Ranking nanobody variants against an HNH endonuclease

An arginine stands on a helix of the target, an HNH endonuclease from Caudoviricetes, with a leucine and a tryptophan for neighbors. Its long stem offers a surface for packing, and its charged tip can pair with acids.

Target sequence: MIEVWRTIAEFPMYEIEKTSKRIRNTHTKRILKPNKPHMYGLRKDFKYYMRSANILHADTFIRPHDDGSLWRTVPEFENYEMNEDGEVRHKRSLRKLFKMWYGNVDCVNFWRDGKTHTRSVSPLLRKIWSEEAA

Starting nanobody (VHH) sequence: QVQLVESGGGVVQPGRSLRLSCAASGFFSSIGWMGWYRQAPGKQRELVARIFDDGNGTNYADSVKGRFTISRDNSKNTMYLQMNSLKPEDTAVYYCAALISDYGGLTKKYWGQGTQVTVSS

Folding the sequences together gives this model.
Amino acid sequence: MIEVWRTIAEFPMYEIEKTSKRIRNTHTKRILKPNKPHMYGLRKDFKYYMRSANILHADTFIRPHDDGSLWRTVPEFENYEMNEDGEVRHKRSLRKLFKMWYGNVDCVNFWRDGKTHTRSVSPLLRKIWSEEAA
Amino acid sequence: QVQLVESGGGVVQPGRSLRLSCAASGFFSSIGWMGWYRQAPGKQRELVARIFDDGNGTNYADSVKGRFTISRDNSKNTMYLQMNSLKPEDTAVYYCAALISDYGGLTKKYWGQGTQVTVSS
């Protein structure tokens, strides 16, 4: 299984792993031990900060900053919208959905009718943003 | 690390043709759509043509429909823009763009450096 490590923007001395949410030092690659479940003490500018791995993960992999792009409703999932870059968000909360690497493609999970529905990003992107989508 | 490289720009007379190419290279998991944008002096960058990863979905600006044809060769990660019946108003810097995913599910739009197309007598 390929691990995916990405720099934590607020704390560039550290990286977070996409699946496990483990945190490591960017330079030494040493895995940090949490202070309590999902909570880590991280250093920045000679100060210590307590941070949630769940929040850092969401900020790193799920909630990139908005860029003012246009959004179109996702067919079948009317509470969600997709921009031309393939990002998906809930219309009311504007919370961007987490993308999962599944079967060698990027996928998102939609909530509808009390159930999770998994869809690949690329076919949705074509359907929503192609003028000739059938 | 990801690079988009355009080629095929130049100076041509009205009514003539050019073919632009854009090749993607580097470390990535997949390419979604690929497209051409253009920017004339004093104007905003605009989408000219876009082709989706299955090769069937396309978008064209109204000003180029019937004259320009976009295509892609996924085995070479390369797209092409055949520009026929060129007009002076097609004069612009043409930029390759592609939606590219890394293995972590992050999808970003990447840009080439641009190639000049000039249509004049």

All structures and binding effects here are computed, not measured, and may be mistaken. Residues are numbered sequentially along each chain, without an antibody scheme. Each trial makes one mutation in the parent, the best binder so far.

With Ile100Leu, in CDR3, the binder's predicted hold on the target is about the same. The starting design cannot be placed reliably on the target, and the new leucine finds no lasting partner there. The parent keeps Ile100.

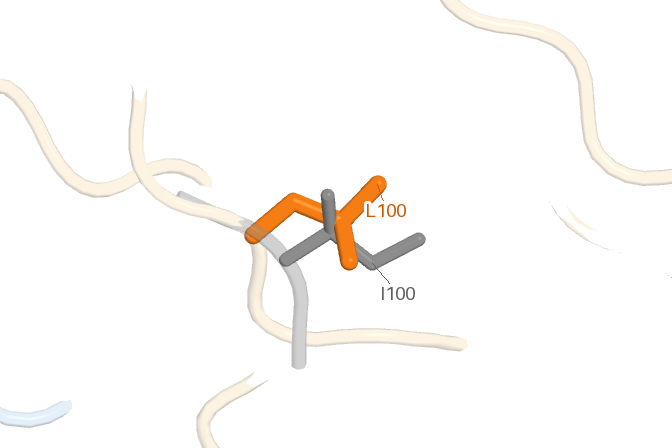
Ile100Leu, with the old side chain gray and the new one orange; target residues, blue in close-ups, are too distant to appear here. In every panel, a dashed line is a polar contact in that particular model; the description keeps to bonds found in a majority of the models.

When Ser29Arg is modeled in CDR1, the complex is stabilized. Where the parent had no well-defined placement, the arginine now lies against target Trp101. Its flat, charged tip suits an aromatic ring and may supply an anchor that serine is too short to provide. This variant becomes the parent.

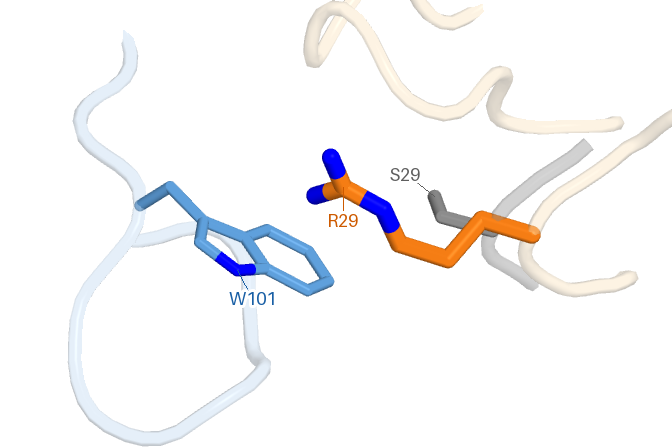
Ser29Arg beside target Trp101.

The predicted interaction between the target and the Lys109Asp variant suffers badly. In the parent, this CDR3 lysine forms a salt bridge with Asp85 in a target loop; with aspartate, the model no longer settles on a binding position. Setting one acid opposite another probably turns attraction into repulsion. The mutation is dropped.

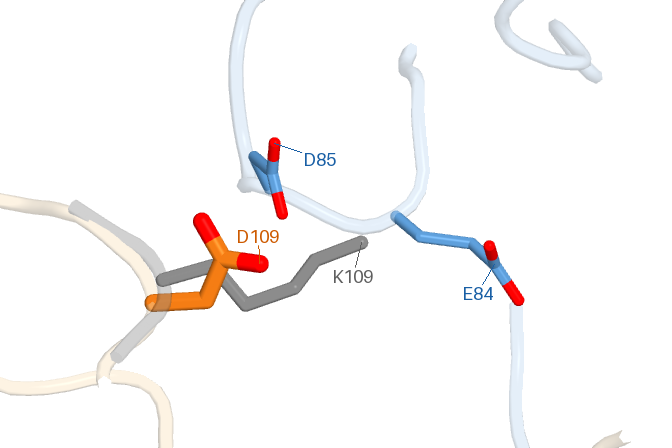
Lys109Asp with target Glu84 and Asp85.

With Lys109Arg introduced, the computed affinity rises. Lysine pairs only with target Asp85, whereas arginine pairs with both Glu84 and Asp85. Its broader charged group seems better able to span the adjacent acids. Arg109 is carried forward.

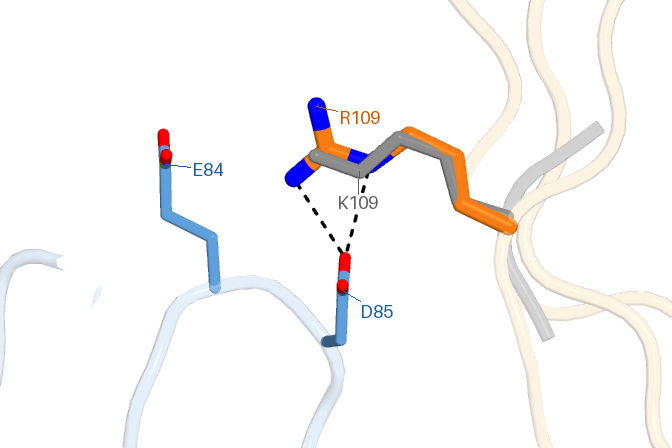
Lys109Arg with target Glu84 and Asp85.

Phe52Gly, in CDR2, greatly reduces predicted engagement relative to the parent. The phenylalanine rests against target Leu125, Arg126, Trp129 and Ser130, at the end of a helix. Glycine removes the whole side chain, and no reliable arrangement of the complex remains, suggesting that the ring is a central anchor. Phe52 stays.

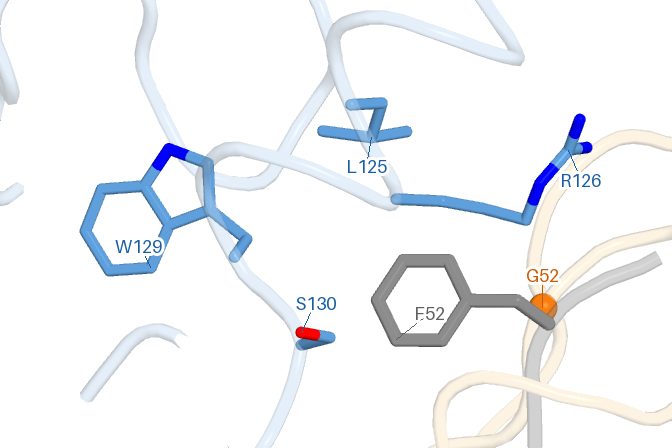
Phe52Gly with target Leu125, Arg126, Trp129 and Ser130.

With Arg109Ser, the modeled hold loosens sharply. The salt bridges to target Glu84 and Asp85 give way to a glancing contact with Asp85. Since a small neutral residue also fares poorly, this position appears to need a long, positive side chain, beyond merely avoiding an acid. Arg109 is retained.

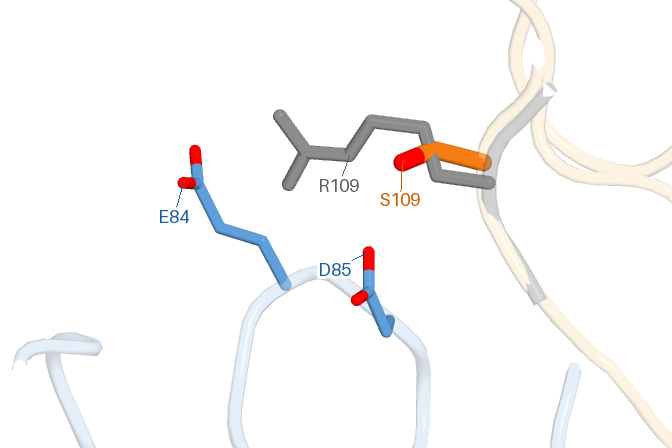
Arg109Ser with target Glu84 and Asp85.

When Leu99Ile is modeled in CDR3, the complex is destabilized. Both side chains lie against target Asp85, and the variant even adds a hydrogen bond from binder Thr107 to target Lys99. The contacts do not explain the loss, though isoleucine's branch near the backbone may fit less well. Leu99 stays.

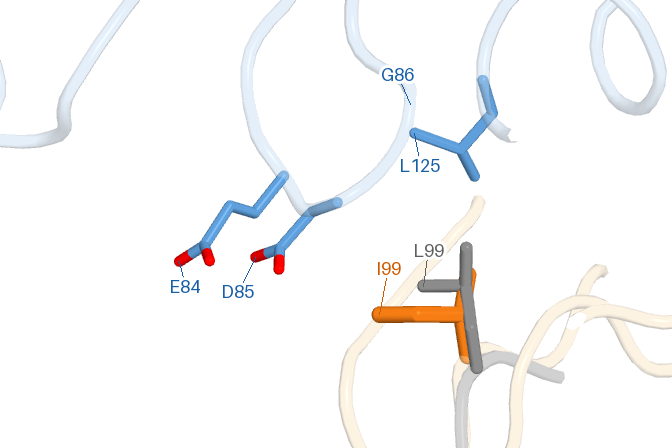
Leu99Ile with target Glu84, Asp85, Gly86 and Leu125.

The predicted interaction with the target benefits from Gly57Ser, in CDR2. Glycine grazes target Arg126, Ser130 and Glu132, and serine only the first two. Nearby, however, binder Asp53 gains a salt bridge with target Arg126. Serine is less flexible than glycine and may steady the loop in a shape that allows this pairing, a reason always to inspect a mutation's neighbors. The variant becomes the parent.

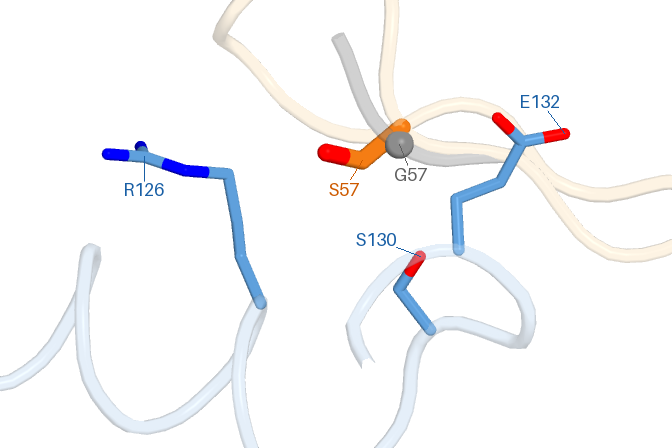
Gly57Ser with target Arg126, Ser130 and Glu132.

With Arg29Trp introduced, the predicted affinity falls. In the current parent, Arg29 both lies against target Trp101 and forms a salt bridge with target Asp106. Tryptophan keeps the Trp101 contact, leans on target Asn104 and hydrogen bonds to its backbone, while binder Thr107 gains a hydrogen bond to Asp106. These additions apparently do not repay the lost charge pair, and Arg29 is kept.

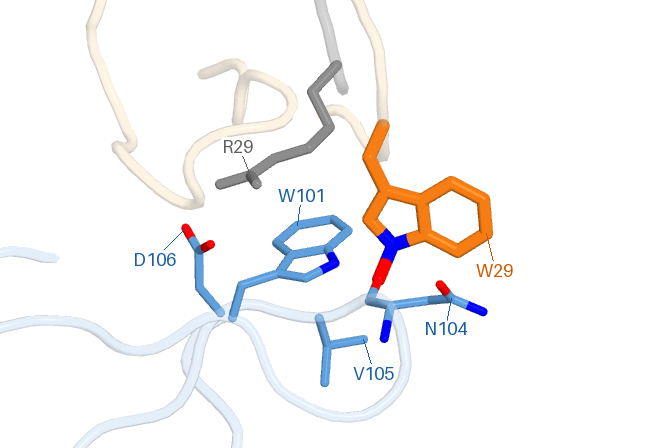
Arg29Trp with target Trp101, Asn104, Val105 and Asp106.

Asp54Gln, in CDR2, reduces computed engagement relative to the parent. Both residues sit against target Arg126, but only aspartate makes a salt bridge with it. Because the packing survives, the missing negative charge is the likeliest cause. Asp54 stays.

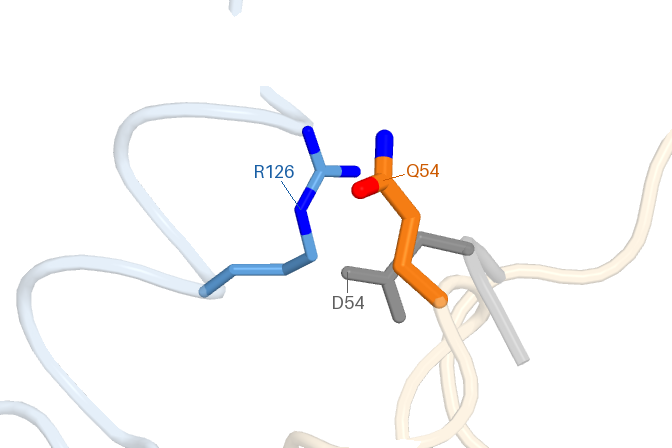
Asp54Gln beside target Arg126.

With Gly32Leu, in CDR1, the predicted hold tightens. Glycine makes no consistent contact, while leucine reaches Ser122 and Leu125 on the target helix. It probably fills unused space and extends the nonpolar contact that binder Phe52 makes with Leu125. Leu32 joins the parent.

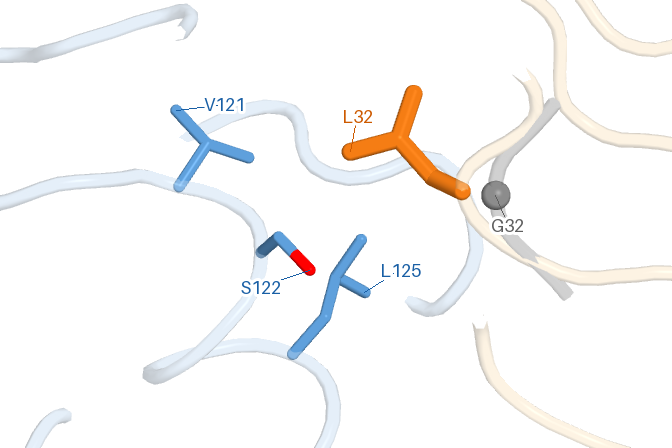
Gly32Leu with target Val121, Ser122 and Leu125.

When Asp53Ser is modeled in CDR2, the complex is destabilized. Serine preserves the hydrogen bond to target Ser122, but the salt bridge with target Arg126 becomes a hydrogen bond. As at binder position 54, a neutral polar group seems an incomplete substitute for an acid. Asp53 is retained.

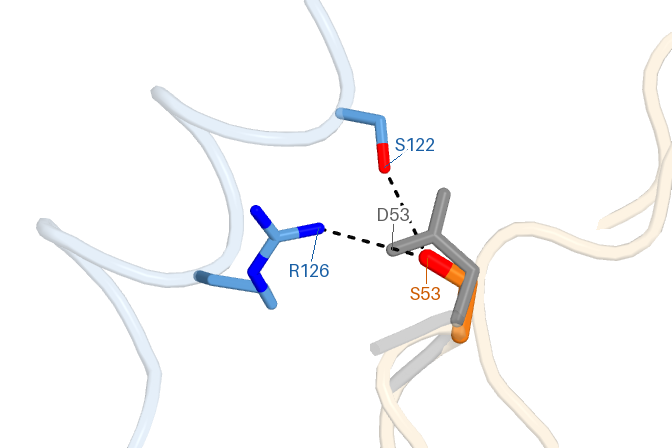
Asp53Ser with target Ser122 and Arg126.

The computed interaction between the target and the Arg50Gln variant suffers. This CDR2 arginine forms a salt bridge with target Glu84, whereas glutamine only brushes target Trp129. Binder Thr58 and Tyr60 also lose their backbone hydrogen bonds to target Glu131, although binder Asn59 gains a bond to that residue's backbone. The charge pair may therefore help align the neighboring stretch as well. Arg50 stays.

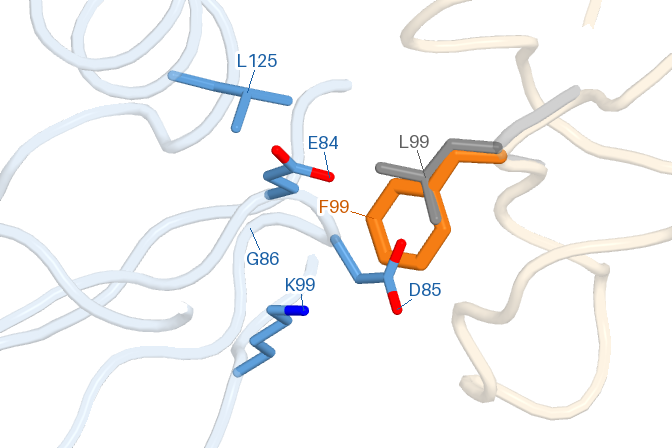
Leu99Phe with target Glu84, Asp85, Gly86, Lys99 and Leu125.



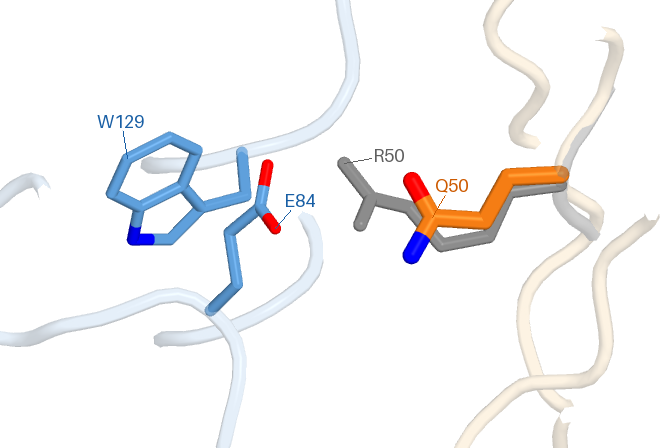
Arg50Gln with target Glu84 and Trp129.

Two mutations greatly reduce predicted engagement relative to this same parent: Leu99Phe, tried just before Arg50Gln, and Phe52Leu, tried just after. Phe99 still lies against target Asp85, but binder Arg109 stops packing there and binder Tyr60 loses its backbone hydrogen bond to target Glu131, so the larger ring may displace its neighbors. Leu52 still touches target Leu125 and Arg126 but no longer reaches Trp129 or Ser130. Binder Leu32 also loses contact with target Ser122, and binder Asn59 its hydrogen bond to the backbone of target Trp129. Nonpolar character alone seems insufficient at position 52. Neither mutation is kept.

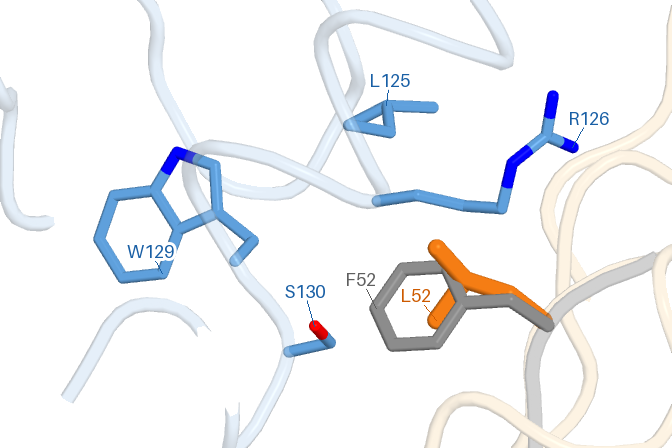
Phe52Leu with target Leu125, Arg126, Trp129 and Ser130.

The best design overall is Ser29Arg/Gly32Leu/Gly57Ser/Lys109Arg. It is predicted to bind far better than the start, with moderate confidence in its modeled interface.

Final sequence: QVQLVESGGGVVQPGRSLRLSCAASGFFRSILWMGWYRQAPGKQRELVARIFDDGNSTNYADSVKGRFTISRDNSKNTMYLQMNSLKPEDTAVYYCAALISDYGGLTKRYWGQGTQVTVSS

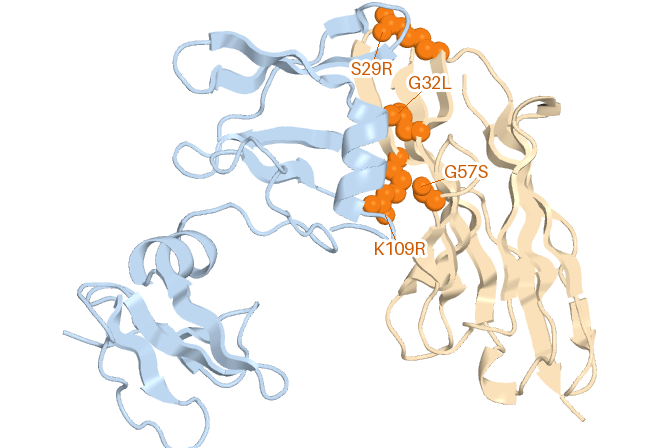
The whole final complex, with the target pale blue, the binder pale orange and the side chains that differ from the start as orange spheres.

The predictions favor a binder that covers the target helix and matches the charges around it. On the helix, they favor an aromatic ring at binder position 52, a leucine at 32 against target Ser122 and Leu125, and acids at 53 and 54 for target Arg126, with serine preferred to glycine at 57. Just beyond, the backbone of binder Thr58 and Tyr60 and the side chain of Lys65 engage target Glu131, though no trial varies them.

At the target's acidic loop, Glu84 and Asp85, the models favor arginines at binder positions 50 and 109, with leucine at 99. Another arginine, at binder position 29, suits target Trp101 and Asp106. The changes predicted to be worth avoiding are neutralizing these paired charges, reversing the charge at 109, shrinking Phe52, and replacing Leu99 with isoleucine or a bulky ring.